Nanobody variants against a Fusarium MADS-box domain-containing protein

Target, a MADS-box domain-containing protein from Fusarium (possibly a single domain): MAVVENTCVRKRDRSNENFKKKWSTLKNNGLIIHQVYNAEVYVCIRRKGEKYEFKSTNKALPLSDEEKVGVTDIIYLL

Starting nanobody (both chains numbered sequentially): QVQLQESGGGLVQAGGSLRLSCTTSGFTFSIDVLSWFRQAPGEEREFVGAINWDNGRPDYADSVKGRFTISRDNAKNTFYLQMNSLKTEDTAVYYCAAYVFESDYDGGPKRYWGQGTQVTVSS

The two are predicted to dock like this:
């Protein structure tokens, strides 16, 4: 029976914590953009099989492919 | 029980200053955004400014930029609206609103309103 001396202090996986902090800030900023500029804001993140979504109102839906055609300010979001 | 309570309203002459307070209590989650709104008689509620809790950065409506400042006192669970160079068109009931995201997966925040405090600016 091997005796394993294990003083392994596992490095904390900070990737998920850092992501959630950035997501929190992004949501707060989206809300503030809505409030300051009376804009509808939609954000969706897919990461590690999870989906995170913010919408400022029910009218803040993602643009359909049809709506993207001919709009100069659409960023190519796939 | 979640509560927001505004105070510090009153009558002030044009060009004067006033500081409003918004005291918060009973929140089980951290407040993510604290916003100030105002409403004059017969008008819709108008955005004044907000502060993002994560970075402490305030943002303001154009009509109040340079005159109004939002700040926070962590020790007192209180947010402030410092109003300088007041104009008669600043006359309104002022409300604070707290926004809380209770889930990483929720689509939108929960909003809590205060009862409002009257600010009257005389010429």
């Amino acid at each position: 029976m091997a005796v394993v001396e294990n003083t392994c202090v596992r490095k904390r996986d900070r990737s998920n914590e850092n992501f959630k902090k950035k997501w929190s800030t992004l949501k707060n900023n989206g809300l503030i953009i809505h409030q300051v500029y009376n804009a509808e804001v939609y954000v969706c993140i897919r990461r590690k099989g999870e989906k995170y979504e913010f919408k400022s109102t029910n009218k803040a839906l993602p643009l359909s492919d049809e709506e993207k055609v001919g709009v100069t300010d659409i960023i190519y979001l796939l | 029980q979640v509560q927001l309570q505004e105070s510090g309203g009153g009558l002030v002459q044009a060009g004067g200053s006033l500081r409003l307070s918004c005291t918060t209590s009973g929140f089980t989650f951290s407040i993510d955004v604290l916003s100030w709104f105002r409403q004059a008689p017969g008008e819709e509620r108008e955005f004044v400014g907000a502060i993002n809790w994560d970075n402490g950065r305030p943002d303001y409506a154009d009509s109040v930029k340079g005159r109004f400042t939002i700040s926070r006192d962590n020790a007192k669970n209180t947010f402030y609206l410092q109003m300088n160079s007041l104009k008669t068109e600043d006359t309104a009931v002022y409300y604070c609103a707290a926004y809380v995201f209770e889930s990483d997966y929720d689509g939108g925040p929960k909003r809590y309103w205060g009862q409002g405090t009257q600010v009257t600016v005389s010429s």

Every structure below, and every gain, loss or lack of change, is a computational estimate and not a measurement.

1. With the binder's tryptophan 53 swapped to threonine and aspartate 54 to glycine, is predicted binding tightened or loosened? Result: Greatly loosened, by the look of it. In CDR2, Asp54 hydrogen-bonds to Ser24, Thr25 and Asn28 on a target helix, while Trp53 has no lasting contact. Losing those bonds is a likely cause, though the variant cannot be placed reliably. The starting design remains the parent sequence, meaning the best so far.

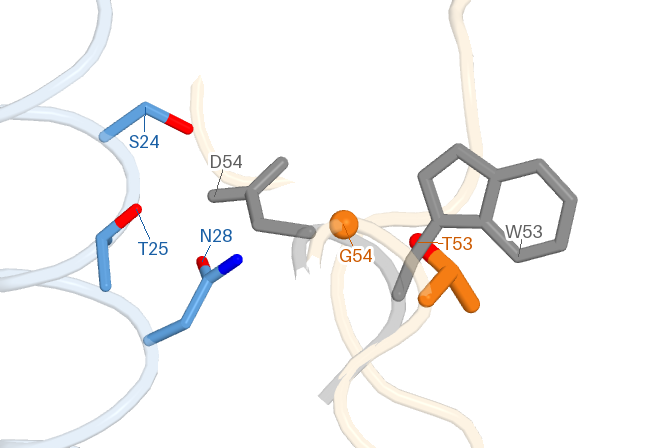
Aspartate 54 to glycine and tryptophan 53 to threonine, overlaid on the parent pose, with old side chains gray, new ones orange and target Ser24, Thr25 and Asn28 blue. Here and below, any dashes link polar atoms that lie close in one sampled model; the discussion ignores those that don't recur across predictions.

2. Is aspartate 32 to glutamine with phenylalanine 101 to tryptophan affinity-enhancing, affinity-reducing or affinity-neutral? Result: About neutral, as predicted. In CDR1, Gln32 keeps a backbone hydrogen bond to target Asn28 and adds side-chain bonds to Ser24 and Asn28. In CDR3, Trp101 lies against target Lys27 and Phe54, as Phe101 does, and also bonds to Asn28. Perhaps offsetting this, binder Ala50 loses target Ile32 and binder Asp54 loses target Ser24. Neither swap is kept.

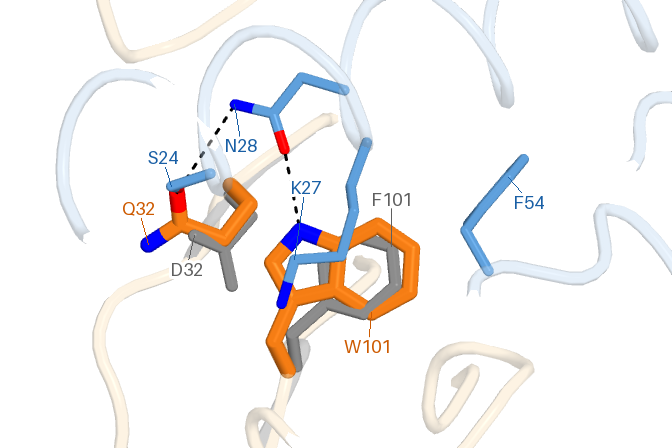
Phenylalanine 101 to tryptophan and aspartate 32 to glutamine, with target Ser24, Lys27, Asn28 and Phe54.

3. Is the variant with aspartate 54 to glycine and glycine 107 to threonine better than, worse than or the same as the parent sequence? Result: Computed to be far worse. Gly107 in CDR3 only grazes target Glu53. No dependable pose emerges, but the missing hydrogen bonds of binder Asp54 are again suspect.

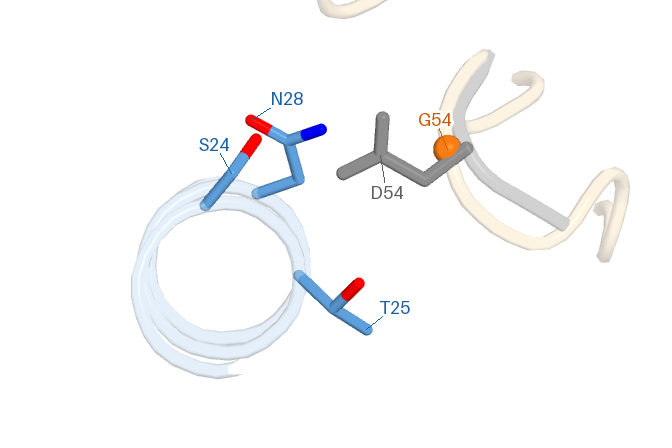
Aspartate 54 to glycine, overlaid on the parent pose by target Ser24, Thr25 and Asn28.

4. Is this binder improved by phenylalanine 101 to valine and tyrosine 105 to valine? Result: It appears not; predicted binding worsens sharply. In the parent's CDR3, Phe101 meets target Lys27 and Phe54, and Tyr105 rests on target strand residues Glu50 and Tyr52. Valine is probably too short to replace these rings, although the new contacts are uncertain.

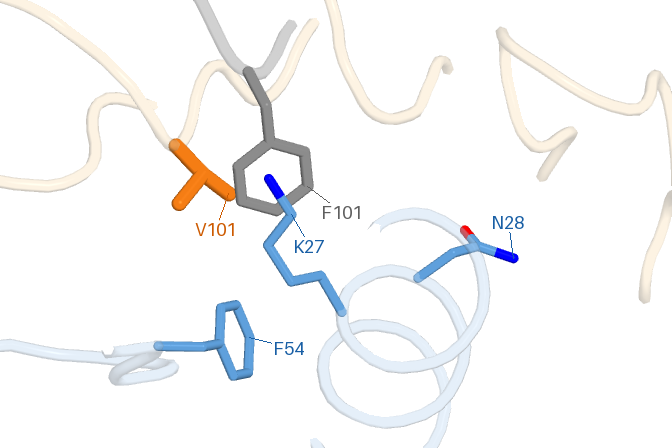
Phenylalanine 101 to valine, with target Lys27, Asn28 and Phe54.

5. With aspartate 54 to glutamine and proline 109 to leucine, is binding tightened or loosened? Result: Loosened, according to the prediction. Pro109 in CDR3 hardly reaches target Leu31. Gln54 can still form hydrogen bonds but may be too long for aspartate's place by the helix; the variant's pose is too doubtful to confirm this.

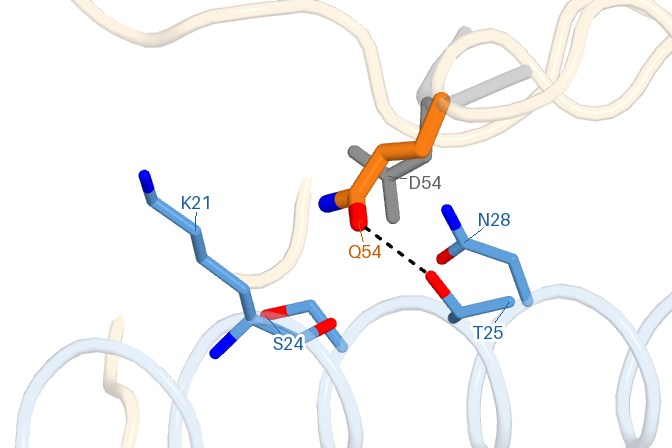
Aspartate 54 to glutamine, with target Lys21, Ser24, Thr25 and Asn28.

6. How would you categorise alanine 50 to histidine with aspartate 104 to glutamate: affinity-enhancing, reducing or neutral? Result: Strongly reducing, as modelled. Ala50 in CDR2 sits against target Ile32. Asp104 in CDR3 forms a salt bridge with target Lys20, touches Tyr52 and hydrogen-bonds through its backbone to Trp23. With no clear pose, crowding by histidine and a displaced charge on the longer glutamate both remain possible.

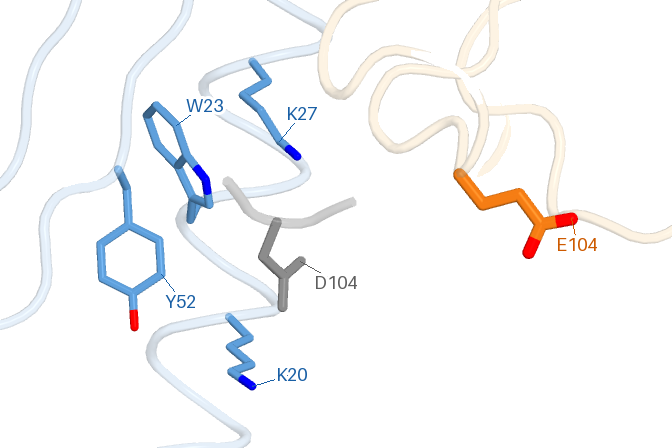
Aspartate 104 to glutamate, overlaid on the parent pose by target Lys20, Trp23 and Tyr52.

7. With alanine 50 to tryptophan and phenylalanine 101 to tryptophan, is binding better, worse or the same? Result: Predicted to be far worse. The complex is poorly defined. Since Trp101 is tolerated in variant 2, suspicion falls on Trp50, a bulky ring where a methyl group meets target Ile32.

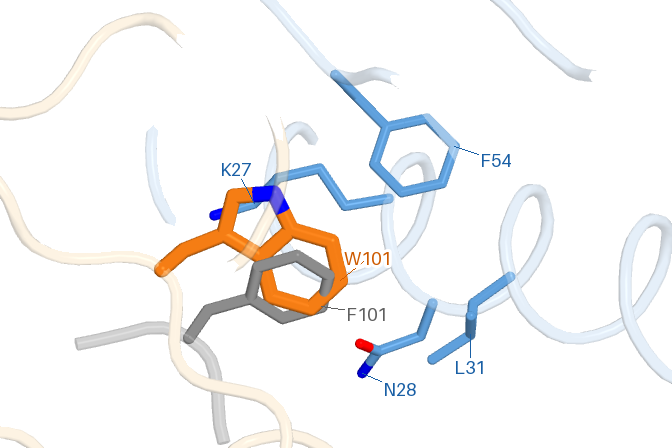
Phenylalanine 101 to tryptophan, with target Lys27, Asn28, Leu31 and Phe54.

8. Is this binder improved by serine 35 to histidine and phenylalanine 101 to aspartate? Result: It appears not; expected binding falls steeply. Ser35 in CDR1 hydrogen-bonds to target Gln35, where histidine may not fit. Asp101 puts a short, charged group in place of the ring against target Phe54. Either could explain why the variant finds no convincing position.

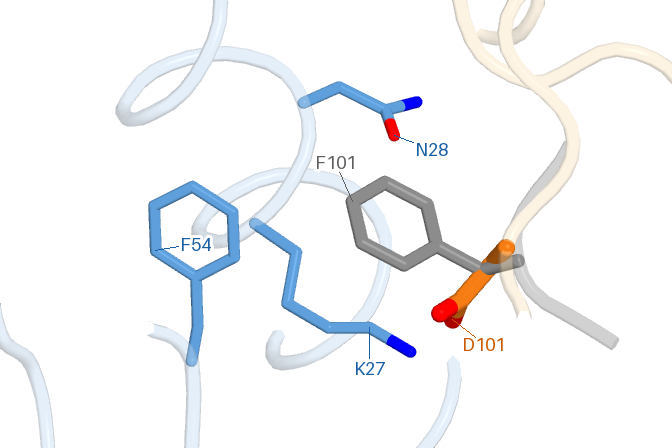
Phenylalanine 101 to aspartate, overlaid on the parent pose by target Lys27, Asn28 and Phe54.

9. Do phenylalanine 101 to lysine and tyrosine 105 to tryptophan tighten or loosen binding? Result: They are predicted to loosen it greatly. Binder Lys101 would bring a positive charge near target Lys27, and Trp105 may fit target Glu50 and Tyr52 less well than tyrosine. No trustworthy pose is available to test either idea.

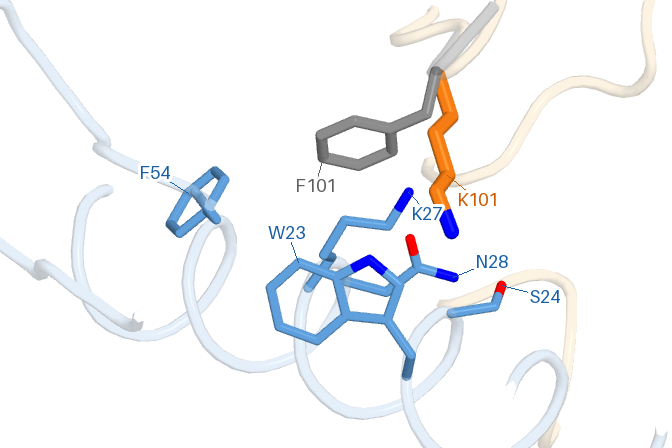
Phenylalanine 101 to lysine, overlaid on the parent pose by target Trp23, Lys27 and Phe54.

10. Is serine 35 to lysine with tyrosine 99 to glycine affinity-enhancing, reducing or neutral? Result: Computed to be strongly reducing. Binder Ser35 and CDR3's Tyr99 both hydrogen-bond to target Gln35, and the tyrosine also covers target Leu31. The new arrangement is unresolved, but glycine presumably leaves a gap while lysine crowds a small site.

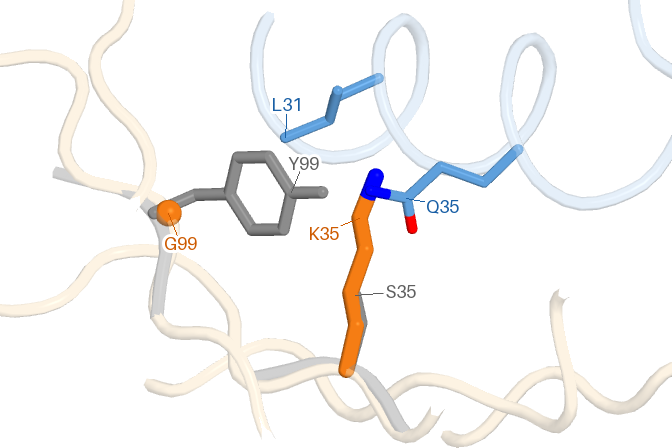
Tyrosine 99 to glycine and serine 35 to lysine, overlaid on the parent pose by target Leu31 and Gln35.

11. Is the variant with asparagine 55 to aspartate and glycine 107 to serine better, worse or the same? Result: Better, in the prediction. Position 55 in CDR2 only brushes target Thr25 either way. Position 107 goes from grazing target Glu53 to a backbone-to-backbone hydrogen bond with Lys55 on a target strand. Serine, less flexible than glycine, may steady the loop for this pairing, though its effect is not isolated. Both swaps enter the parent sequence.

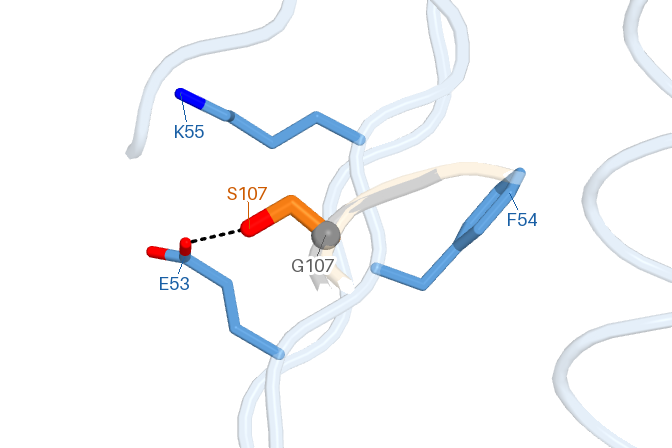
Glycine 107 to serine, with target Glu53, Phe54 and Lys55.

12. Is this binder improved by aspartate 54 to isoleucine and phenylalanine 101 to asparagine? Result: It appears not; modelled binding is far worse. Isoleucine's side chain cannot hydrogen-bond to target Ser24, Thr25 or Asn28, and asparagine offers target Phe54 no ring. Both may contribute, but the variant's placement is uncertain.

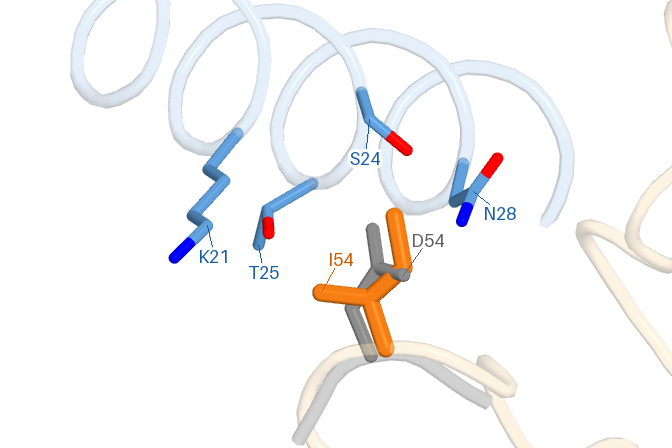
Aspartate 54 to isoleucine, overlaid on the parent pose by target Ser24, Thr25 and Asn28.

13. With aspartate 55 to histidine and tyrosine 105 to threonine, is predicted binding tightened or loosened? Result: Loosened, it seems. The parent's Tyr105 now hydrogen-bonds to target Glu50 as well as lying against Glu50 and Tyr52. Neither Thr105 nor His55 holds a steady contact, and the lost ring probably matters more. Binder Ala50 also loses target Ile32, and binder Asp54 its bonds to target Ser24 and the Thr25 backbone.

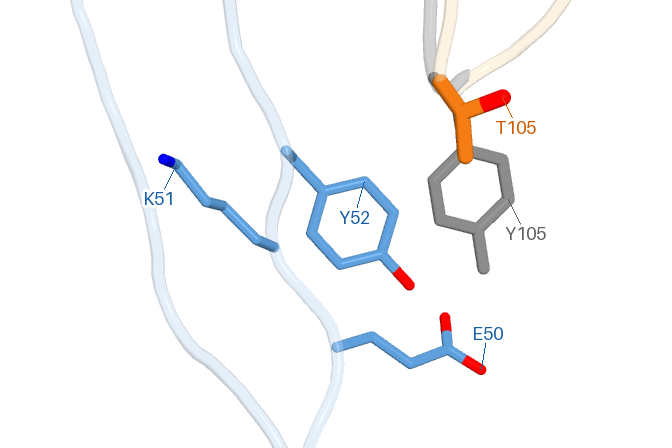
Tyrosine 105 to threonine, with target Glu50, Lys51 and Tyr52.

14. Which describes alanine 50 to tyrosine with phenylalanine 101 to arginine: affinity-enhancing, reducing or neutral? Result: Strongly reducing, by prediction. No reliable pose is found. The pair repeats two suspected problems, bulk against target Ile32 and positive charge beside target Lys27.

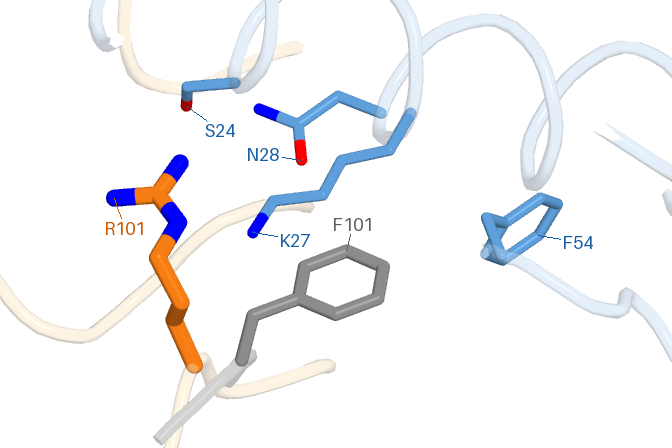
Phenylalanine 101 to arginine, overlaid on the parent pose by target Lys27, Asn28 and Phe54.

15. With aspartate 54 to isoleucine and tyrosine 105 to serine, is binding better, worse or the same? Result: Computed to be worse. Ile54 trades aspartate's hydrogen bonds for contact with target Lys21, and Ser105 loses target Glu50 and Tyr52. Binder Asn52 gains a bond to the backbone of target Thr25, but binder Asp104 loses its salt bridge to target Lys20 and its contacts with Trp23 and Tyr52. The disruption seems to spread beyond the swapped positions.

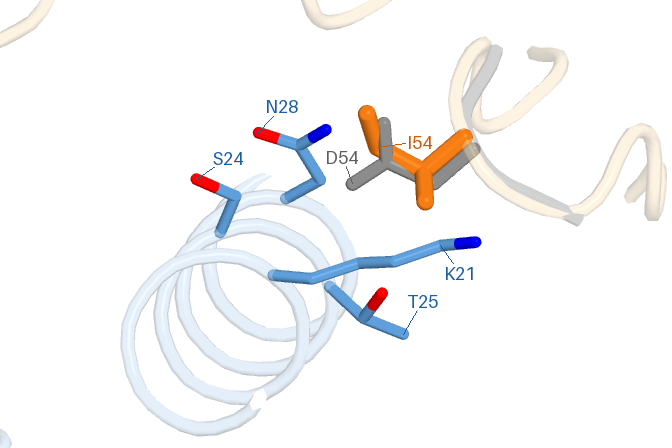
Aspartate 54 to isoleucine, with target Lys21, Ser24, Thr25 and Asn28.

16. Is this binder improved by aspartate 32 to asparagine and aspartate 55 to asparagine? Result: It appears so; predicted binding strengthens. Asn32 keeps its backbone bond to target Asn28, nestles against that residue and adds side-chain bonds to it and Ser24. Asn55, the starting residue restored, still just brushes target Thr25, so Asn32 is the likelier contributor. Gln32 makes similar bonds in variant 2 without a net gain, perhaps because of its length or its partner swap. Both asparagines are carried forward.

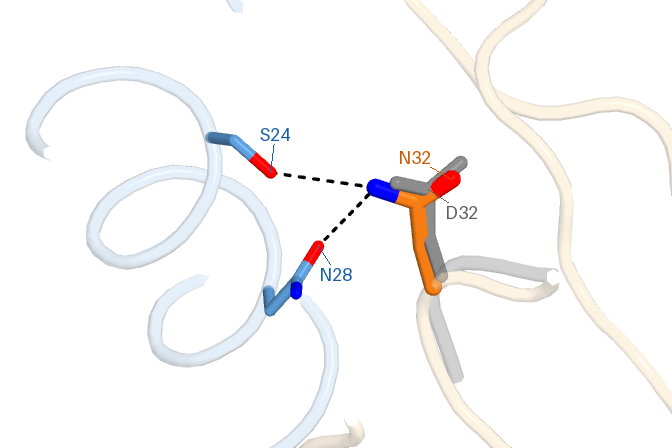
Aspartate 32 to asparagine, with target Ser24 and Asn28.

17. Do aspartate 54 to asparagine and glycine 108 to tyrosine tighten or loosen binding? Result: They tighten it, as modelled. Asn54 keeps hydrogen bonds to target Ser24 and Thr25, but loses those to Asn28 and the Thr25 backbone, along with the packing against Thr25. In CDR3, Gly108 scarcely reaches target Lys55, whereas Tyr108 lies against Lys55 and Thr57. The backbones of binder Ser103 and Asp106 also gain bonds to target Lys27. The broader CDR3 contact plausibly explains the gain, though neither swap is tested alone. This becomes the parent sequence.

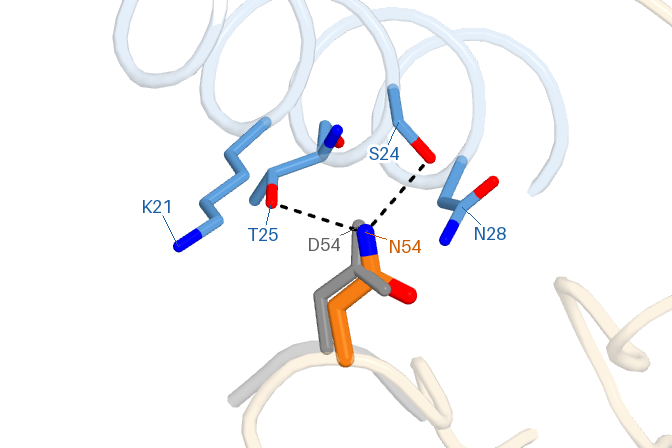
Aspartate 54 to asparagine, with target Lys21, Ser24, Thr25 and Asn28.

18. Is serine 35 to tyrosine with proline 109 to tryptophan affinity-enhancing, reducing or neutral? Result: Predicted to be strongly reducing. Large rings replace a serine bonded to target Gln35 and a proline skimming target Leu31. Crowding is plausible, but there is no firm pose to show it.

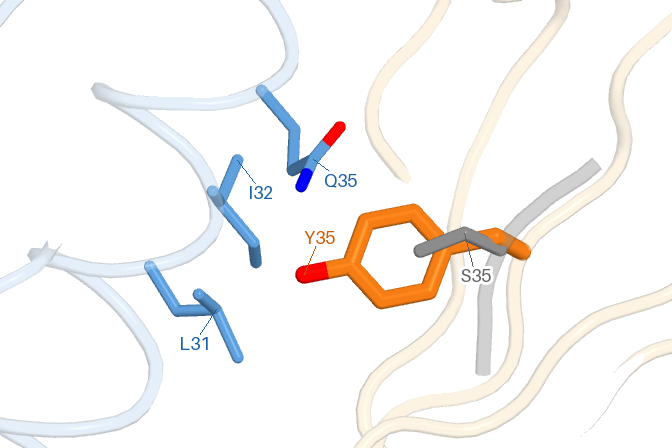
Serine 35 to tyrosine, with target Leu31, Ile32 and Gln35.

The best design is variant 17, which differs from the start by Asn32, Asn54, Ser107 and Tyr108. It is predicted to bind far better than the start, with moderate confidence in the interface.

Its sequence: QVQLQESGGGLVQAGGSLRLSCTTSGFTFSINVLSWFRQAPGEEREFVGAINWNNGRPDYADSVKGRFTISRDNAKNTFYLQMNSLKTEDTAVYYCAAYVFESDYDSYPKRYWGQGTQVTVSS

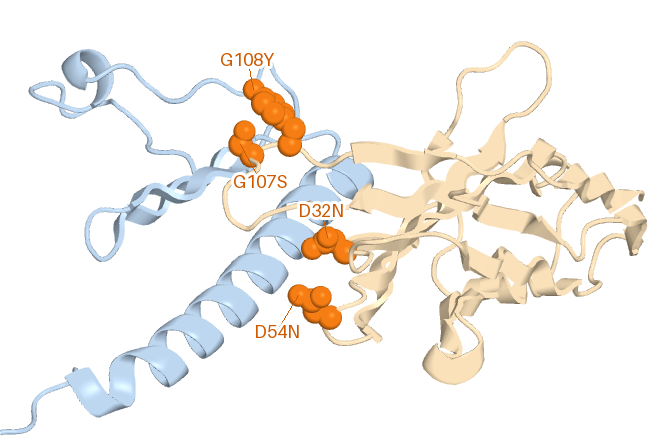
The final complex, target pale blue and binder pale orange, with side chains that differ from the start as orange spheres.

Along the target's helical stretch from Ser24 to Asn29, the predictions favor short hydrogen-bonding side chains: binder Asn32, Asn52 and asparagine or aspartate at 54. Around target Leu31, Ile32, Gln35 and Val36, they favor keeping the binder's small Ser35 and Ala50 and its aromatic Tyr99. Binder Val33, Phe47 and Asp59 also pack there, although they, like Asn52, are never varied.

In CDR3, the predictions favor aromatic rings at 101 (against target Lys27 and Phe54), 105 (target Glu50 and Tyr52) and 108 (target Lys55 and Thr57), with Asp104 facing target Lys20 and Ser107 pairing with the backbone of target Lys55. They disfavor bulk at binder positions 35 and 50; glycine, isoleucine or glutamine at 54; and loss of the rings at 99, 101 and 105. Because every variant carries two swaps, these preferences for single positions remain inferences.